# Nanobody substitutions against a Rhodocyclales chagasin-domain protein

A loop tryptophan is the most distinctive residue of this site, which also spans neighboring β-strands bearing aromatic, aliphatic and charged side chains. The target is a proteinase inhibitor I42 chagasin domain-containing protein from Rhodocyclales, and the binder is a nanobody. All structures and outcomes are computed, and none has been tested experimentally.

Target sequence: MAMKRWFVVLGLASLLNGCAPSLFPVEMPVTASLSDSGGTASLIPYQPLVVRLPTNPSTGYVWSYTVTGDDVLRLDTVTGEAPAPDGMVGVPGLEVWSFRAQGTGRAVLTYIYARPWEKNTLPAKIFTLTVVVSPAR

Starting nanobody: QVQLVESGGGLVQAGGSLRLSCAASRSDVRLHRMGWYRQAPGKQRELVADIWSGGRTYYADSVKGRFTIARDNAKNTAYLQMNSLKPEDTAVYYCNAHDQDRGRGSLWGQGTQVTVSS

Numbering is sequential along each chain, rather than following an antibody scheme. Initially, the binder's framework residues Tyr37 and Arg45 rest against that tryptophan, target Trp117, while its CDR loops meet the strands around target Tyr65, Leu75 and Val78. Each candidate alters the binder and is compared with the parent sequence, the best design so far, which is retained unless a replacement is stated.

## W52V + R56K

Against the target, W52V + R56K makes for a much better predicted binder. In CDR2, Val52 keeps the tryptophan's contact with target Val78 but leaves Glu95, and Lys56 stays against target Gly80. Binder Arg33 gains a salt bridge to target Glu95, and binder Ser53 gains hydrogen bonds to target Thr77 and the Val78 backbone. Removing the bulky ring may let these neighbors settle, although neither substitution is isolated. This candidate becomes the parent sequence.

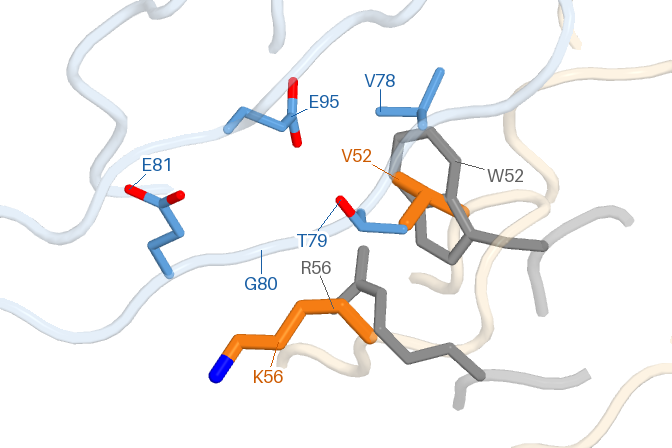
W52V + R56K near target Val78, Gly80 and Glu95, with old side chains gray, new ones orange and target residues blue. Only one of the repeated predictions is pictured each time, with dashes for its possible hydrogen bonds; only those that persist from model to model count as bonds in the text.

## R33S + S53I + D101L

Introduced into this binder, R33S + S53I + D101L is a major setback for predicted binding, and no reliable pose emerges. Serine at CDR1 position 33 cannot form the salt bridge to target Glu95, and isoleucine lacks the Ser53 hydroxyl that bonded to target Thr77 and Val78. These losses probably outweigh that of CDR3 Asp101, which only grazes the target in the parent.

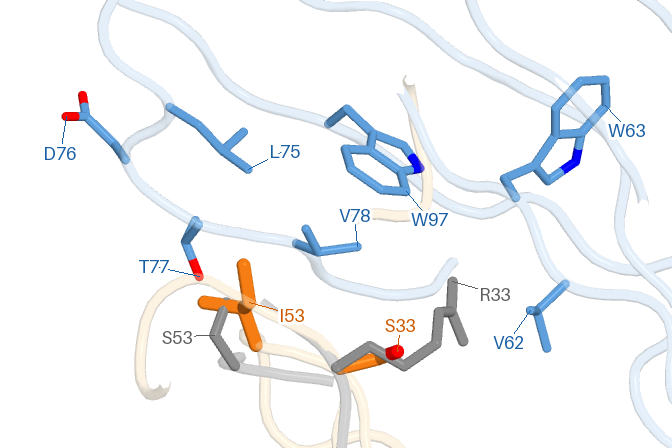
S53I and R33S, laid onto the earlier pose, near target Val62, Thr77 and Val78.

## R33I + V52F + Q100H

The modelled effect of R33I + V52F + Q100H on target engagement is a sharp reduction, leaving the binder's placement uncertain. Ile33 removes the charge facing target Glu95, and Phe52 adds bulk beside Val78. In CDR3, a rigid histidine may not reproduce the hydrogen bonds from Gln100 to the target's Leu75 and Asp76 backbone.

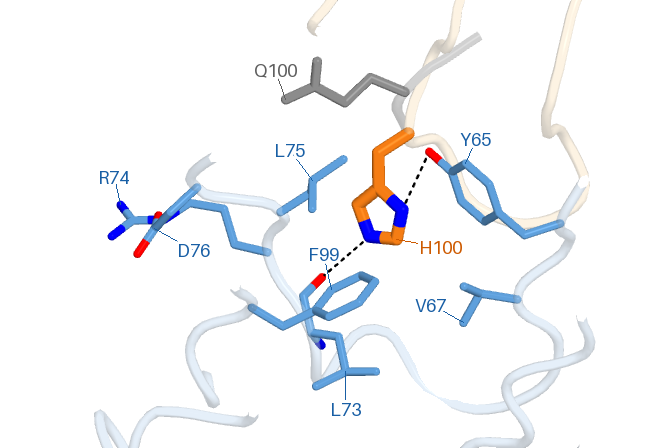
Q100H near target Tyr65, Leu75 and Asp76.

## Y58N + R102V

With Y58N + R102V, binding is expected to decrease relative to the parent sequence. In CDR2, Asn58 still touches target Pro57 but loses the tyrosine's Thr55 contact and hydrogen bond to Glu95. In CDR3, Val102 stays against target Val67 but forfeits the arginine's salt bridge to Asp71 and backbone hydrogen bonds at Val67, Gly69 and Asp70. The shorter side chains seem unable to reach these polar partners.

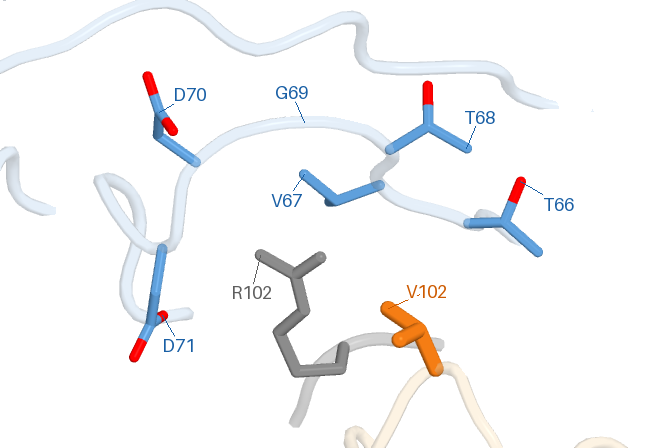
R102V near target Val67, Gly69, Asp70 and Asp71.

## V52P + G55K + Y58E

V52P + G55K + Y58E is a large predicted regression, with no dependable binding geometry. Pro52 and Lys55 could both restrict the CDR2 backbone beside target Val78. Glu58 replaces a hydrogen-bond donor to target Glu95 with a like charge, which plausibly repels it.

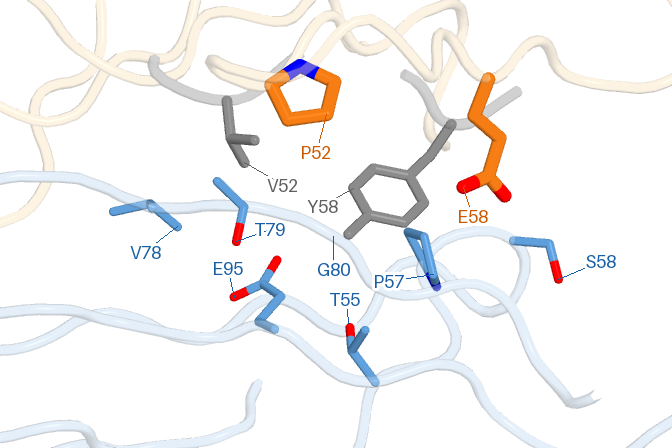
Y58E and V52P near target Pro57, Val78 and Glu95.

## H98N + R102Q

Carrying H98N + R102Q, the modelled complex appears less stable than the parent's. CDR3 position 98 only skims target Ser64 with either side chain. Neutral Gln102 keeps none of the arginine's steady contacts, including the salt bridge to target Asp71, making it the likelier cause.

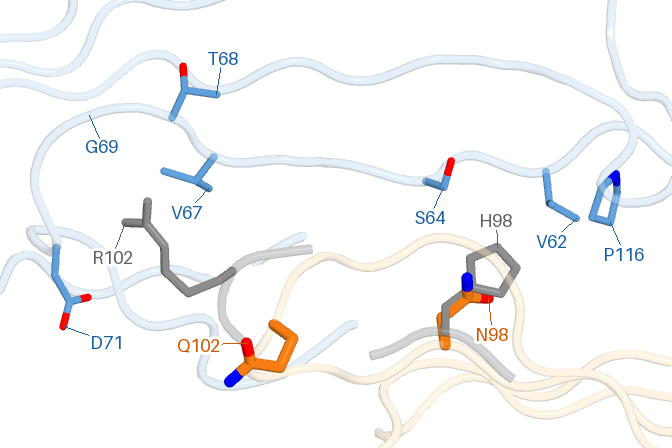
R102Q and H98N near target Ser64, Val67 and Asp71.

## R33I + Q100R

R33I + Q100R makes for a far weaker predicted binder, whose pose cannot be settled. Ile33 again removes the partner of target Glu95. Arg100 puts a longer, charged side chain where glutamine lay against target Leu75, and nearby target Arg74 may disfavor it.

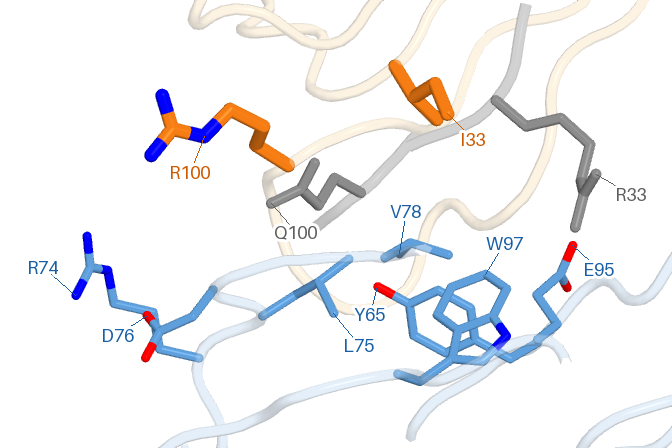
Q100R and R33I near target Arg74, Leu75 and Glu95.

## H32Y + R33L + Y59H

In this binder, H32Y + R33L + Y59H is a severe setback for computed binding and yields no trustworthy pose. Tyr32 enlarges a CDR1 residue lying against target Tyr65, Leu75, Val78 and Trp97, while CDR2 position 59 hardly meets the target. Leu33 cannot pair with target Glu95, a loss shared with the earlier substitutions there and thus a plausible cause.

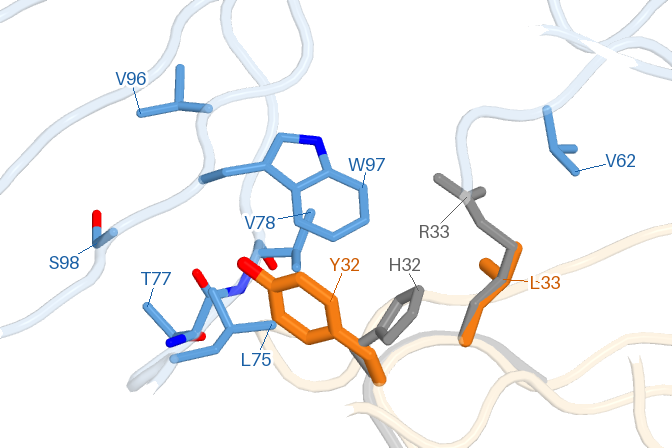
H32Y and R33L, laid onto the earlier pose, near target Val62, Leu75 and Trp97.

## V52F + G54S + K56Y

V52F + G54S + K56Y reduces predicted target engagement. Phe52 reaches target Glu95 as well as Val78, and Tyr56 stays against Gly80. Ser54 touches target Thr79 and bonds to the Val78 backbone, but the glycine's backbone-to-backbone bond disappears, as do the hydrogen bonds from binder Ser53. The added bulk may unseat CDR2 from this strand.

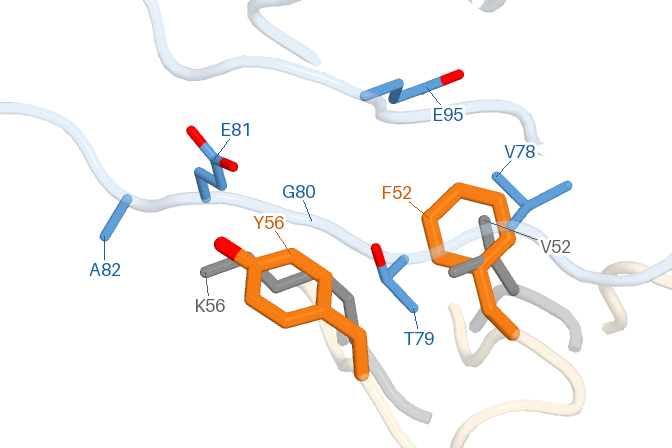
K56Y and V52F near target Val78, Gly80 and Glu95.

## G54Y + G55D + Y58W

With G54Y + G55D + Y58W, binding is expected to fall steeply, and no convincing complex forms. Replacing both CDR2 glycines may distort the turn whose backbone bonds to target Val78. Trp58 also lacks the hydroxyl that tyrosine offered target Glu95.

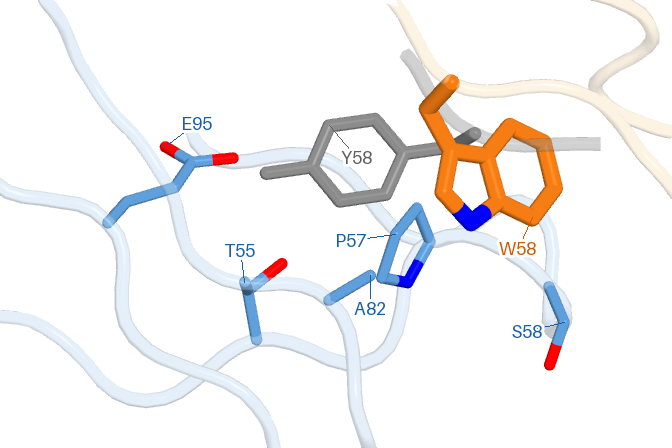
Y58W near target Thr55, Pro57 and Glu95.

## R33V + Y59K + R102T

R33V + Y59K + R102T registers as a large computed regression, leaving the pose unresolved. Val33 and Thr102 remove the binder's salt bridges to target Glu95 and Asp71 together. This probably matters more than the change at position 59, which only brushes target Ser58 in the parent.

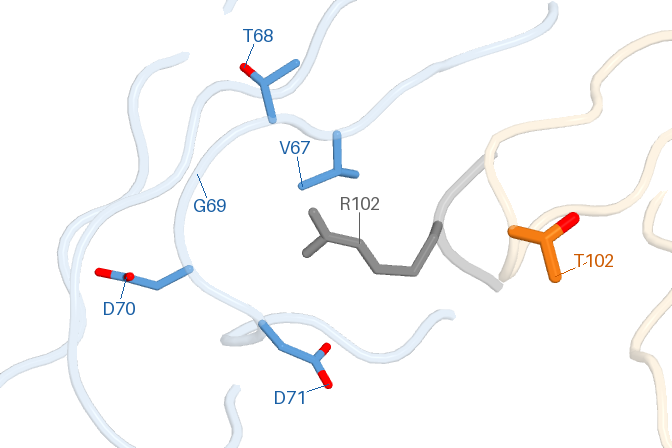
R102T, laid onto the earlier pose, near target Val67, Asp70 and Asp71.

## S53D + K56R

Carrying S53D + K56R, the predicted complex appears much less stable. Asp53 preserves hydrogen bonds to target Thr77 and Val78, and Arg56 adds bonds to the target's Glu81 and Leu94 backbone. Binder Gln100 loses its bonds to target Leu75 and Asp76. A new negative charge near target Asp76 may be unfavorable, but the contacts do not explain so large a drop.

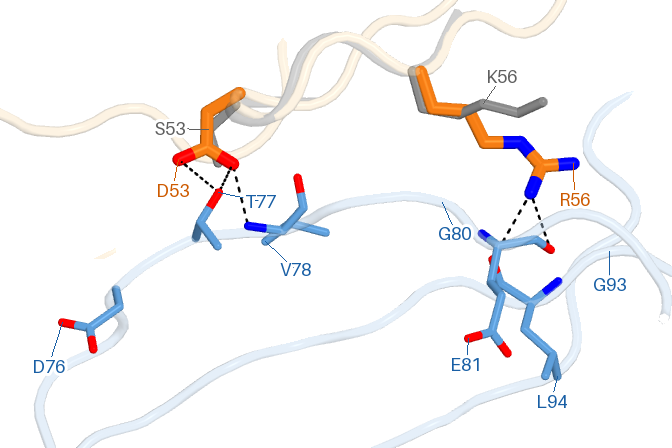
K56R and S53D near target Thr77, Glu81 and Leu94.

## H32Y + G105N

H32Y + G105N makes for a better predicted binder. Tyr32 gives up the histidine's steady contacts, and CDR3 position 105 has none before or after. Instead, binder Gln100 settles against target Val78 and Trp97, and binder Asp101 bonds to target Tyr65. Hydrogen bonds from binder Arg30, Ser53 and Tyr58 to target Leu75, Thr77 and Glu95, respectively, are lost. Any benefit seems indirect and cannot be assigned to either substitution. This candidate becomes the parent sequence.

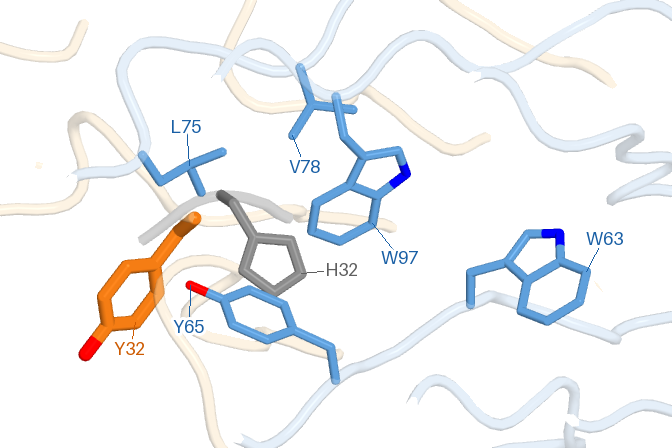
H32Y near target Tyr65, Leu75, Val78 and Trp97.

## G54S + K56R

Introduced into this parent, G54S + K56R is a major setback for modelled binding. Ser54 keeps the backbone bond to target Val78 and adds contact with Thr79, while Arg56 stays against Gly80. Binder Ser53 loses its bond to target Val78, and binder Arg102 and Arg104 lose contacts with target Tyr65 and Thr66. A side chain at position 54 may disturb the fit of both loops.

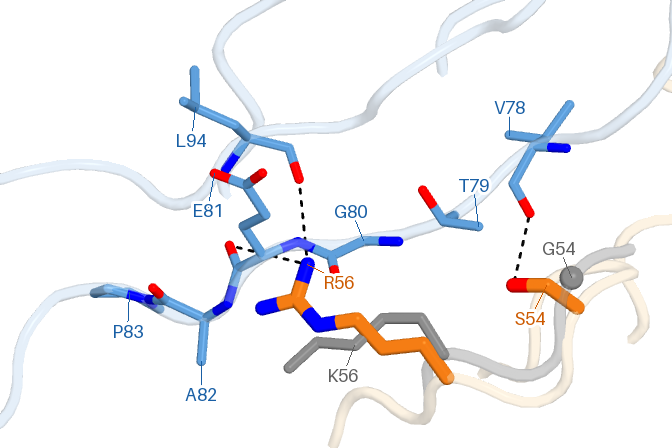
K56R and G54S near target Val78, Thr79 and Gly80.

## G54A + G103D

The effect of G54A + G103D is a large reduction in predicted engagement. Ala54 retains the bond to target Val78 and touches Thr79. In CDR3, Asp103 loses the glycine's backbone bond to target Tyr65, and the recently gained contacts of binder Gln100 and Asp101 vanish, although binder Tyr32 now meets target Tyr65 and Leu75. CDR3 may depend on glycine's flexibility here.

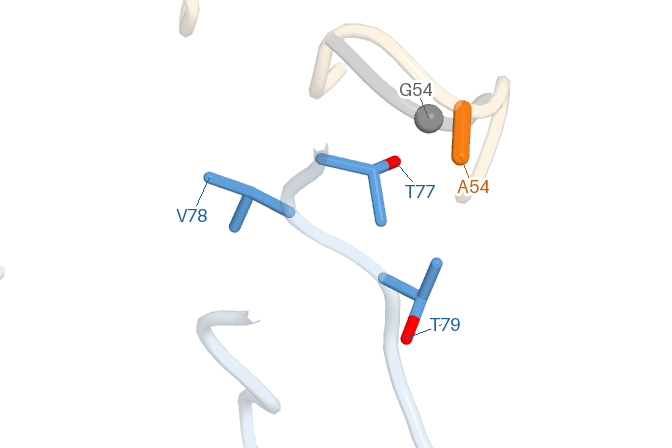
G54A near target Thr77, Val78 and Thr79.

## K56L + Y58R

With K56L + Y58R, binding is expected to decrease. Leu56 touches target Glu95 as well as Gly80. Arg58 remains against target Pro57 and bonds to Thr55 and the Asn56 and Tyr61 backbone. These gains do not explain the decline, although a hydrocarbon side chain may be a poor neighbor for target Glu95.

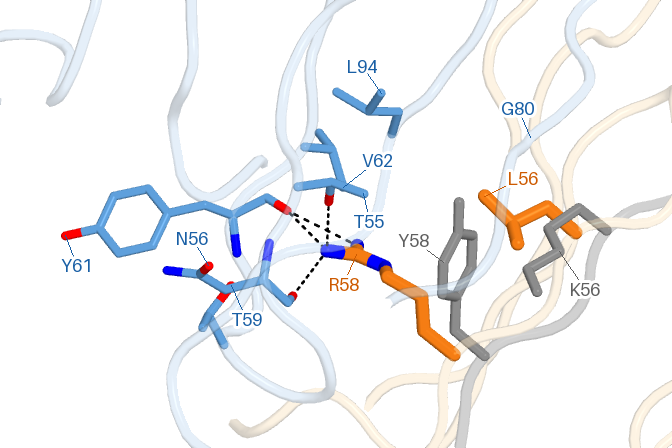
Y58R and K56L near target Thr55, Asn56, Tyr61 and Gly80.

## V52Y + K56R + S106G

V52Y + K56R + S106G is a predicted improvement on the parent sequence, and the pose shifts. Tyr52 keeps target Val78, reaches Trp97 and hydrogen-bonds to Glu95, a bond that neither valine nor phenylalanine can make. Arg56 moves from target Gly80 to Thr79 and forms a salt bridge with Glu95. CDR3 Gly106 drops the serine's faint contact with target Pro116.

Binder Tyr32 now engages target Tyr65 and Leu75, while binder Arg33 loses its salt bridge, and binder Ser53 and Gly54 release target Val78. Since K56R also appears in weaker candidates, its value probably depends on this arrangement. All three substitutions are carried forward.

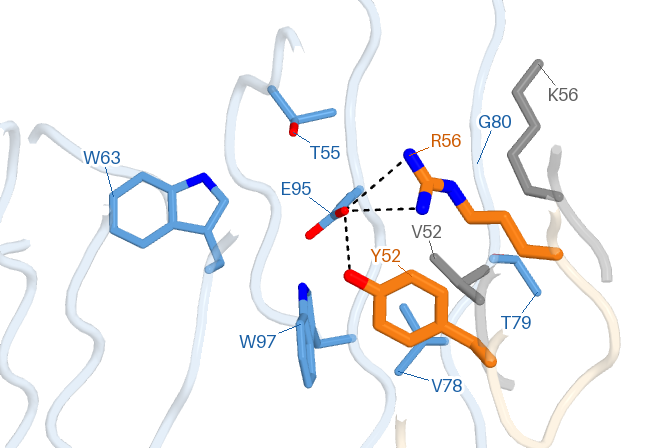
K56R and V52Y near target Val78, Thr79, Glu95 and Trp97.

## R30V + Y32W + D99V

Carrying R30V + Y32W + D99V, the modelled complex appears far less stable. In CDR1, Val30 loses the arginine's hydrogen bond to the target Leu75 backbone. Trp32 keeps the hydrophobic contacts and adds target Ser64, but loses the bond to the Tyr65 backbone. CDR3 Val99 leaves a marginal contact, and binder Asn96, His98 and Gln100 lose packing interactions. Extra ring area apparently does not compensate.

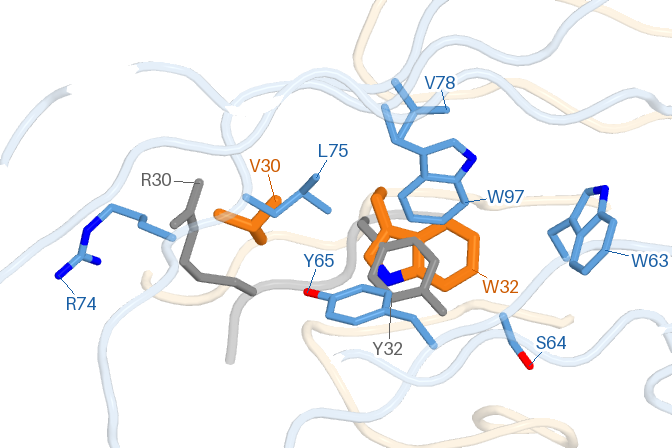
Y32W and R30V near target Tyr65, Leu75 and Trp97.

## What the predictions favor

The best design is the V52Y + K56R + S106G candidate, which is predicted to bind far better than the start and has a confidently modelled interface. Its net substitutions are H32Y + W52Y + G105N + S106G, with position 56 back to arginine.

Final nanobody: QVQLVESGGGLVQAGGSLRLSCAASRSDVRLYRMGWYRQAPGKQRELVADIYSGGRTYYADSVKGRFTIARDNAKNTAYLQMNSLKPEDTAVYYCNAHDQDRGRNGLWGQGTQVTVSS

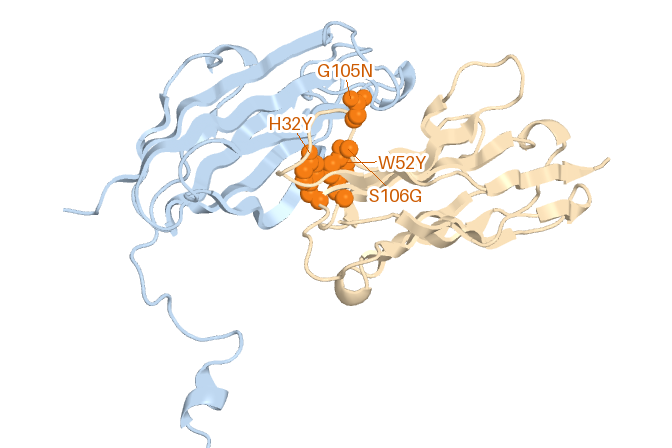
The whole final complex, with the target pale blue, the binder pale orange and side chains that differ from the start as orange spheres.

The predictions favor tyrosines at binder positions 32 and 52, which cover the target's Tyr65, Leu75, Val78 and Trp97 patch while hydrogen-bonding to the Tyr65 backbone and Glu95. They also favor a positive partner for target Glu95, supplied first by binder Arg33 and finally by Arg56. Binder Arg30 bonds to the target Leu75 backbone, and binder Leu47 and Tyr58 cover target Pro57.

At the target's Pro116 and Trp117 loop, the final model uses the large framework side chains Tyr37, Arg45 and Trp108. Binder Arg104 lies against target Ile112 and Ala114 and bonds to Thr121, while binder Asn105 bonds to the target's Pro116 and Glu118 backbone.

The predictions disfavor candidates that replace binder Arg33, Gly54, Tyr58, Gln100 or Arg102, although these changes always come with others and mostly precede the pose shift. Above all, they disfavor leaving target Glu95 without a charged partner or trading well-placed hydrogen bonds for hydrophobic bulk.